A phenylalanine, the only aromatic residue of the site, sat between a glycine and an alanine on neighbouring turns of a helix, amid a surface otherwise rich in polar and charged side chains. That surface belonged to the target, the ribosomal protein L7Ae-like RNA K-turn-binding protein from Pectinatus.

Target sequence: MLDNKQQRLANLLSMASRANKIISGDFAISKAVAAGGVKLLLVAGDIASSTSLEYREIASKYRIPLIILEIDKHNLGYCIGKNERAAVAVCDEGFAEALKKILE

Starting minibinder, 94 residues: SILDKLLNAISKGNVASFLGYFILLADMGATEEDLDKIVEAISSLSKESVKEFADTLKDFLSPFDDDDNDSFNKSFPKPKKSGKKLLKKLEKKL

Co-folded model of the target and the binder:
């Protein structure tokens, strides 16, 4: 059973996805980051170090907050109604700030 | 402040950002004064905006999981309570 923090994370991601403010997939995230609409990057805790480094480099380059989650890529995809997802981009300032607060 | 950011999102008609900030504000403990300021800000836009924000809140408060397997209610009890209060205040403006 998920703890309260992980349950809050899942619910907030589900709501953000319903609001069409979640982008996932490496190509789509890269495109969205370059376009300037991404407010927060969330990365699954079980992805390869090289993939994690790529996201950290993108986040640093574009000055985007990045959080490495305790949940794995299967659970991250599940939160937004998808299969496995290494990372998701949050494209709304309000949802991004709420997510950052619960993940402190 | 979170309230200032929320009010700014309202002024821009950014309903999604309003919802995100509202969840955070309510989780921290929204006061009646906070809710009144939010209603005033939304009402100052237009009747169409009041309906749009109210509809977004109604969807957020969806009855599909109100009492059964509703992990959102267990994780965010304050946002549900504050959200219902805010929705009632907005509906009075319609």
């Amino acid at each position: 059973m998920l703890d309260n923090k992980q349950q809050r994370l899942a619910n907030l991601l589900s709501m953000a996805s319903r609001a069409n403010k979640i982008i996932s997939g490496d190509f789509a995230i890269s495109k969205a980051v370059a376009a300037g609409g991404v407010k927060l990057l969330l990365v699954a805790g079980d992805i390869a170090s090289s993939t994690s480094l790529e996201y950290r480099e993108i986040a640093s380059k574009y000055r985007i907050p990045l959080i490495i989650l305790e949940i794995d890529k299967h659970n991250l995809g599940y939160c937004i109604g998808k299969n496995e997802r290494a990372a998701v981009a949050v494209c709304d300032e309000g949802f991004a700030e709420a997510l950052k607060k619960i993940l402190e | 402040s979170i309230l200032d950011k929320l009010l700014n999102a309202i002024s821009k008609g950014n309903v999604a950002s309003f919802l995100g900030y509202f969840i955070l504000l309510a989780d921290m403990g929204a006061t009646e004064e906070d809710l009144d300021k939010i209603v005033e800000a939304i009402s100052s836009l237009s009747k169409e905006s009041v309906k749009e924000f109210a509809d977004t809140l109604k969807d957020f408060l969806s009855p599909f999981d109100d009492d059964d397997n509703d992990s959102f209610n267990k994780s965010f009890p304050k946002p549900k309570k504050s959200g219902k209060k805010l929705l009632k205040k907005l509906e009075k403006k319609l």

Binding was never measured, and every structure and outcome described here was computed. Each design was made from the best one so far, the incumbent, and compared with it.

At the start, binder helix 2 lay across the target from Asp92 to Lys101 and also reached target Arg8, Leu12 and Lys21. Binder helices 4 and 5 met target Met15 and Asn11, respectively, while binder Lys5, in helix 1, formed a salt bridge with target Glu97.

The first design, V15P+D70E, changed binder Val15 in helix 2 and Asp70 in a loop, neither of which kept a steady hold on the target. The pair was predicted to be harmful. The binder could no longer be placed with confidence, so no contacts explained the loss. Proline may have disturbed helix 2, although its effect could not be separated from that of the glutamate.

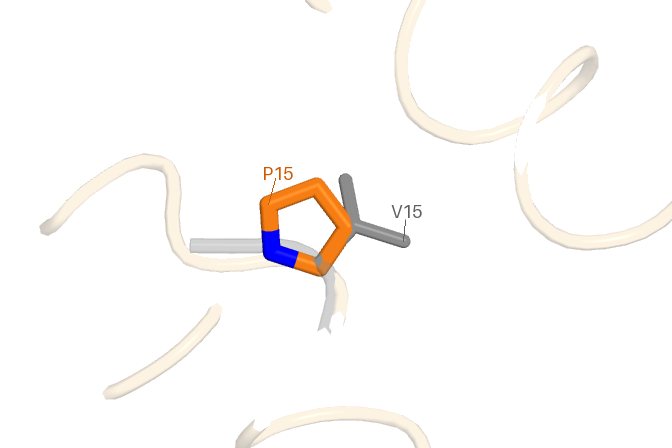
V15P, with the old side chain gray and the new one orange; target residues, blue in the close-ups, are here too distant to be drawn. In every panel, a dashed line is a polar contact in that particular model; some don't hold up in repeat predictions, and the text doesn't count them.

S75Q lengthened binder Ser75, a helix 5 residue that only grazed target Asn4, Gln7, Arg8 and Asn11. The change was predicted to be harmless but no improvement, and the incumbent stayed. The glutamine rested against target Gln7 and hydrogen-bonded to it, and binder Ile23 gained contact with target Met15. These additions apparently counted for little, perhaps because ordering a long, flexible side chain has a cost.

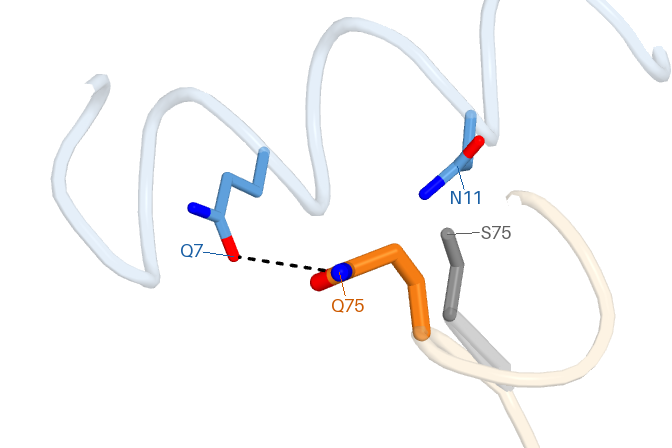
S75Q beside target Gln7 and Asn11, with the old binder laid onto the new pose.

F72M+F76D replaced binder Phe72, which lay against target Asn11 from helix 5, and binder Phe76, which met target Arg8 from a loop. This combination was predicted to be harmful, and it yielded no reliable binding arrangement. Losing both rings probably removed useful packing surface, which a possible charge pair between aspartate and arginine did not make up for.

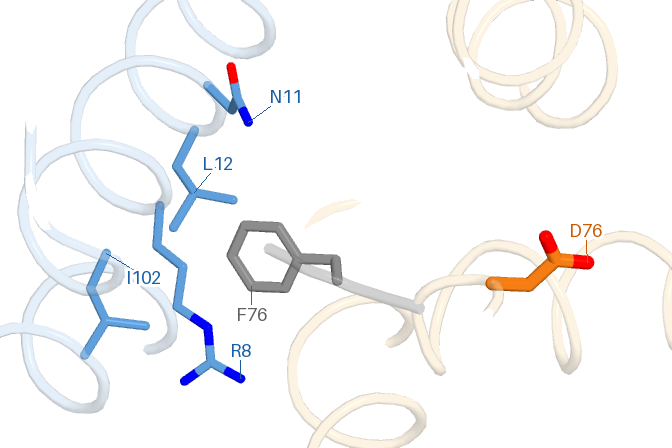
F76D laid onto the earlier design's pose, with target Arg8, Asn11, Leu12 and Ile102.

F64Y added a hydroxyl to binder Phe64, a loop residue in glancing contact with target Arg18. Predicted to be helpful, it was carried forward. The tyrosine itself made no lasting contact with the target. Elsewhere, binder Ile23 reached target Met15, while binder Lys5 lost its salt bridge to target Glu97 and binder Leu24 drew away from target Ala98. These shifts did not explain the gain.

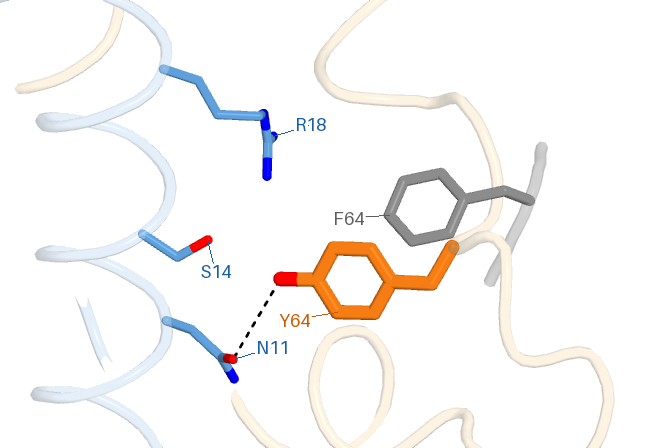
F64Y with target Asn11, Ser14 and Arg18.

S75N returned to binder Ser75, which in the new incumbent lay against target Gln7 and Arg8 and hydrogen-bonded to target Asn11. This change was predicted to be helpful and was kept. The asparagine hydrogen-bonded to target Asn4 and Asn11, and it added a backbone hydrogen bond to its packing against target Arg8. Binder Leu24 also recovered its contact with target Ala98. Since glutamine had brought no benefit in the earlier background, length seemed to matter, with the shorter amide better placed among the polar groups of this target helix.

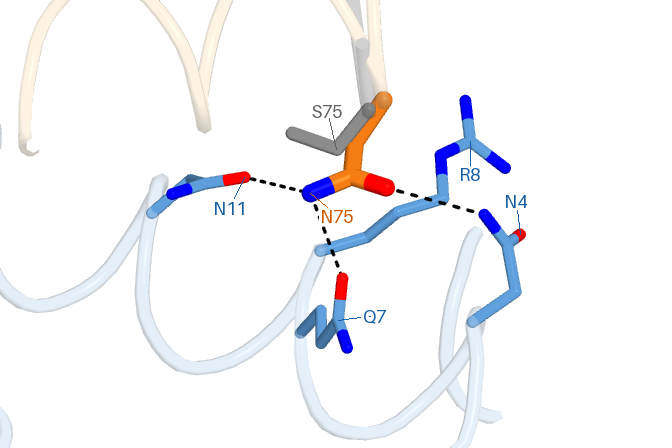
S75N among target Asn4, Gln7, Arg8 and Asn11.

Y21R exchanged binder Tyr21, whose ring extended from helix 2 over target Glu93, Gly94 and Glu97. It was predicted to be severely harmful, and the binder's position became uncertain. Arginine might appear to suit the nearby glutamates, but glycine leaves a flat patch on a helix, and covering it with a ring was probably worth more than matching charge.

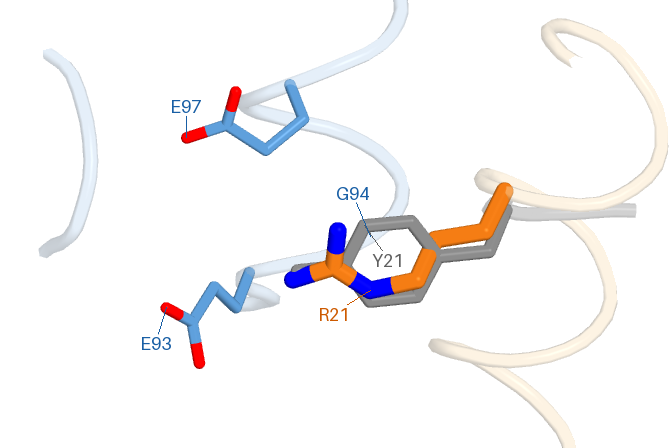
Y21R with target Glu93, Gly94 and Glu97.

L24Y enlarged binder Leu24, which sat a turn further along helix 2 against target Ala98 and Lys101. The substitution was predicted to be harmful. Tyrosine retained those neighbours and also touched target Glu97, so the contacts alone gave no reason. A bulky, rigid ring may have fitted the space less comfortably than a branched aliphatic chain.

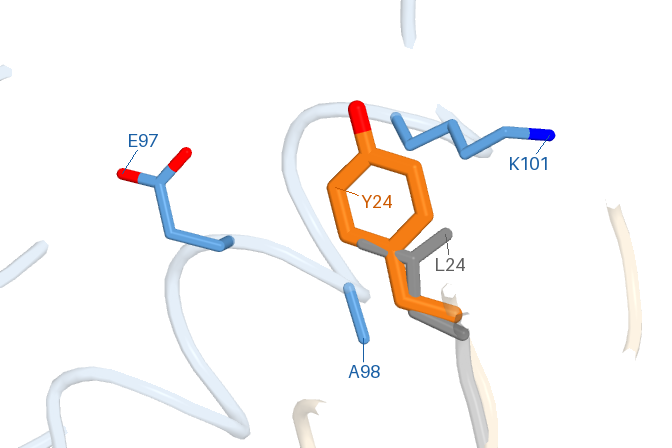
L24Y with target Glu97, Ala98 and Lys101.

In F72Y, a hydroxyl was added to binder Phe72, then resting on target Asn11 and Met15. The effect was predicted to be very harmful. The tyrosine found no stable partner, and binder Ser71 lost its hydrogen bond to target Asn11. New contacts of binder Ala16 with target Phe95 and of binder Asn75 with target Gln7 did not compensate. The longer, polar-tipped ring probably could not be accommodated near the methionine, causing the binder to shift.

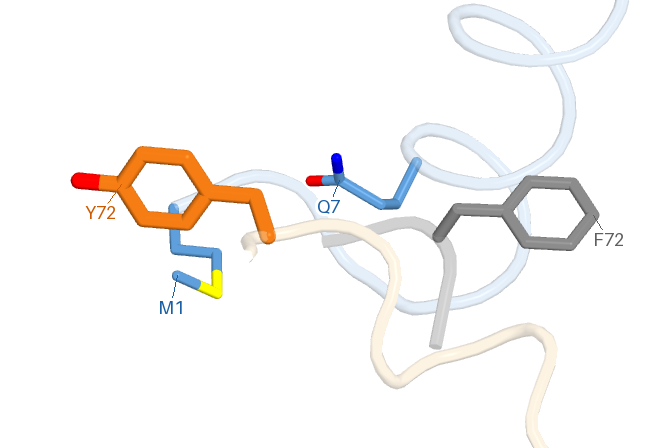
F72Y with target Met1 and Gln7, the old binder laid onto the new pose.

L24A trimmed binder Leu24, still in contact with target Ala98 and Lys101, to a methyl group. This was predicted to be harmful. Alanine reached only target Ala98, and binder Leu19 came away from target Phe95. Taken with the tyrosine result, this suggested that the position needed a side chain of intermediate size.

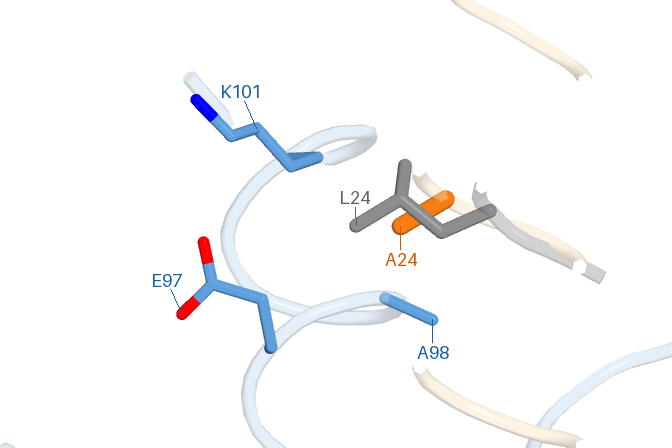
L24A with target Glu97, Ala98 and Lys101.

G20N+D27H altered helix 2 at binder Gly20, which lightly brushed target Gly94, Phe95 and Ala98, and at binder Asp27, the salt-bridge partner of target Arg8. Together the changes were predicted to be severely harmful, and no dependable complex emerged. Asparagine may have crowded a close approach between helices, while histidine removed the negative charge facing the arginine. Either or both could have been responsible.

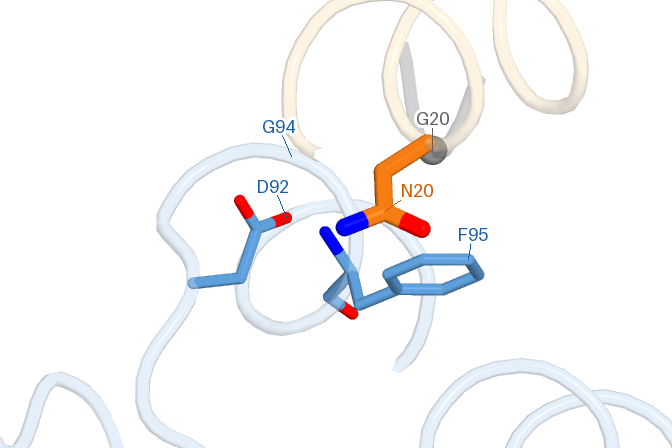
G20N laid onto the earlier design's pose, with target Asp92, Gly94 and Phe95.

Y21P put proline in place of binder Tyr21, over target Glu93, Gly94 and Glu97. It was predicted to be very harmful, leaving the binder without a well-defined placement. Besides removing the aromatic ring, proline lacks the backbone amide hydrogen that a helix relies on and may have distorted helix 2.

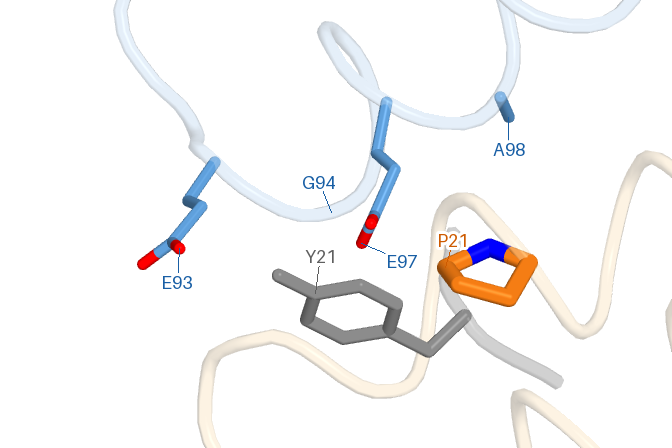
Y21P with target Glu93, Gly94, Glu97 and Ala98.

Y21N substituted a small amide for the same binder tyrosine and its cover of target Glu93, Gly94 and Glu97. This too was predicted to be severely harmful, and again the complex could not be modelled confidently. That such different replacements fared alike pointed to the loss of the tyrosine ring as their common fault.

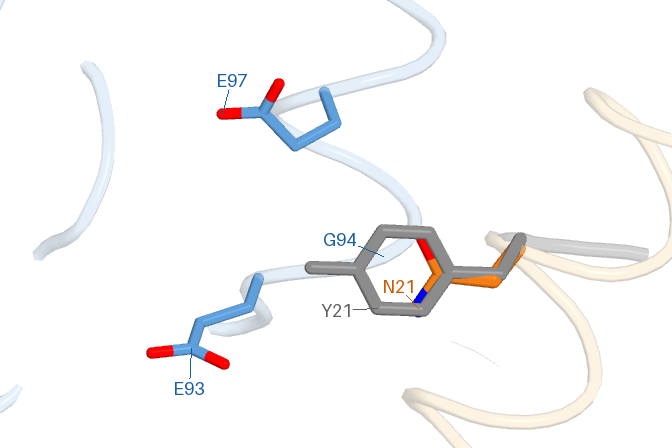
Y21N laid onto the earlier design's pose, with target Glu93, Gly94 and Glu97.

L24I+F72L changed binder Leu24, against target Ala98 and Lys101, along with binder Phe72, against target Asn11 and Met15. The design was predicted to be helpful and became the incumbent. The isoleucine lay on target Glu97 and Ala98, and the leucine kept the phenylalanine's partners. Binder Ala16 replaced binder Leu19 against target Phe95, and binder Ile23 lost touch with target Leu12. Medium-sized, branched side chains plausibly suited both sites, but neither change could be credited alone.

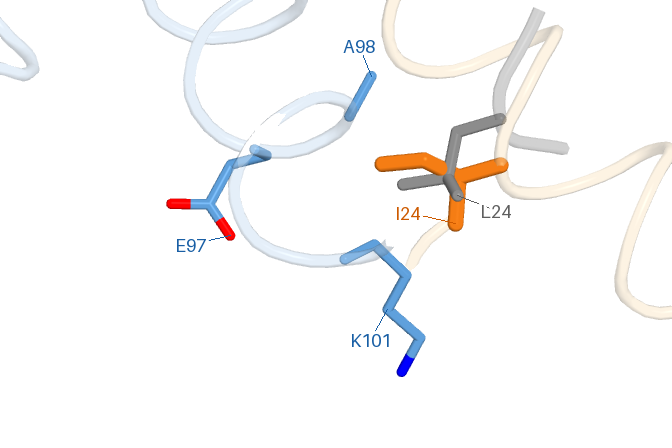
L24I with target Glu97, Ala98 and Lys101.

P63Q replaced binder Pro63, a helix 4 residue with no persistent target contact. The change was predicted to be helpful and was retained. Glutamine settled against target Arg18. Binder Lys5 regained its salt bridge with target Glu97, binder Ile23 returned to target Leu12, and binder Leu19 took target Phe95 back from binder Ala16. The benefit may have come from the added contact, from a more regular helix without proline, or from both.

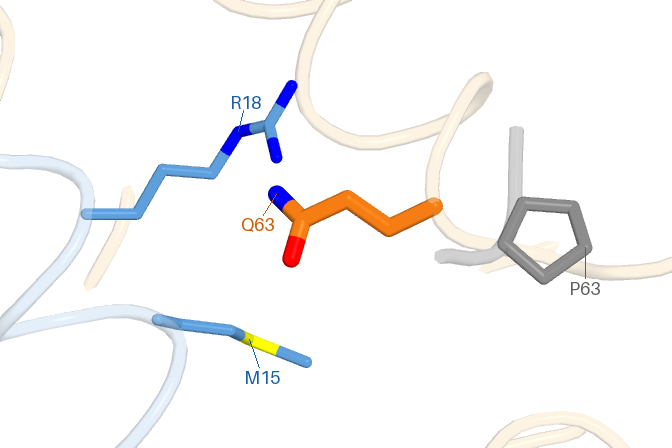
P63Q with target Met15 and Arg18.

S17K placed a long, positive side chain at binder Ser17 in helix 2, which hydrogen-bonded to target Asp92 through both backbone and side chain, and also to the backbone of target Gly94. It was predicted to be very harmful. Lysine traded those bonds for a salt bridge with target Glu93. Binder Ala16, Ile23 and Asn75 lost their respective contacts with target Lys21, Leu12 and Asn4, although binder Ile23 gained target Phe95 and binder Phe76 gained target Met15. The serine's short hydrogen bonds probably positioned the helix in a way that a flexible ion pair could not.

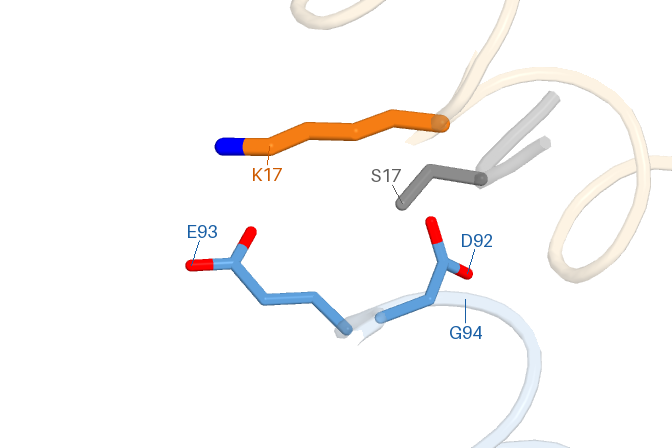
S17K with target Asp92, Glu93 and Gly94.

D27E extended binder Asp27, paired with target Arg8, by a methylene group. Predicted to be harmless, with no clear gain, it was not adopted. Glutamate preserved the salt bridge, although the one between binder Lys5 and target Glu97 disappeared. Charge appeared to matter more here than exact length.

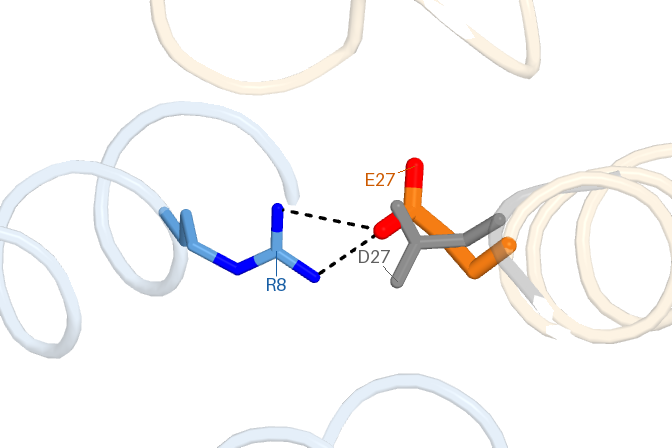
D27E with target Arg8.

The best design overall was therefore F64Y+S75N+L24I+F72L+P63Q, which had a confidently modelled interface and was predicted to be far better than the start.

Final sequence: SILDKLLNAISKGNVASFLGYFIILADMGATEEDLDKIVEAISSLSKESVKEFADTLKDFLSQYDDDDNDSLNKNFPKPKKSGKKLLKKLEKKL

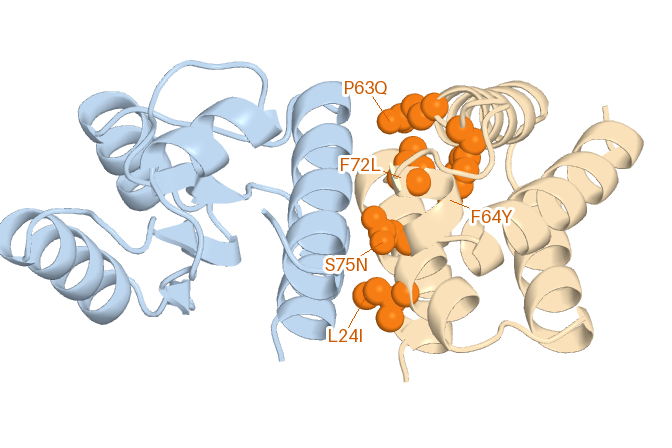
The whole final complex, with the target pale blue, the binder pale orange and the side chains that differ from the start as orange spheres.

The predictions favored a binder whose helix 2 fitted closely over the target around Gly94 and Phe95. On that helix they favored a small hydrogen-bonding Ser17 at target Asp92, the ring of Tyr21 over target Gly94, and a medium aliphatic residue at position 24 against target Ala98. The best design also kept glycine at binder position 20, nonpolar binder Leu19 and Ile23 against target Phe95, Leu12 and Met15, and an acid at binder position 27 facing target Arg8.

Along the target's first helix, the predictions favored a short amide at binder position 75, glutamine over proline at 63, and nonpolar side chains at 72 and 76, although the evidence for Leu72 and Phe76 came from paired changes. Tyrosine was preferred at binder position 64 for no evident reason. They argued against replacing binder Tyr21, and against lysine at 17, tyrosine at 72, or a much larger or smaller residue at 24. On this target, close fit appeared to count for more than simply adding a contact or an opposite charge.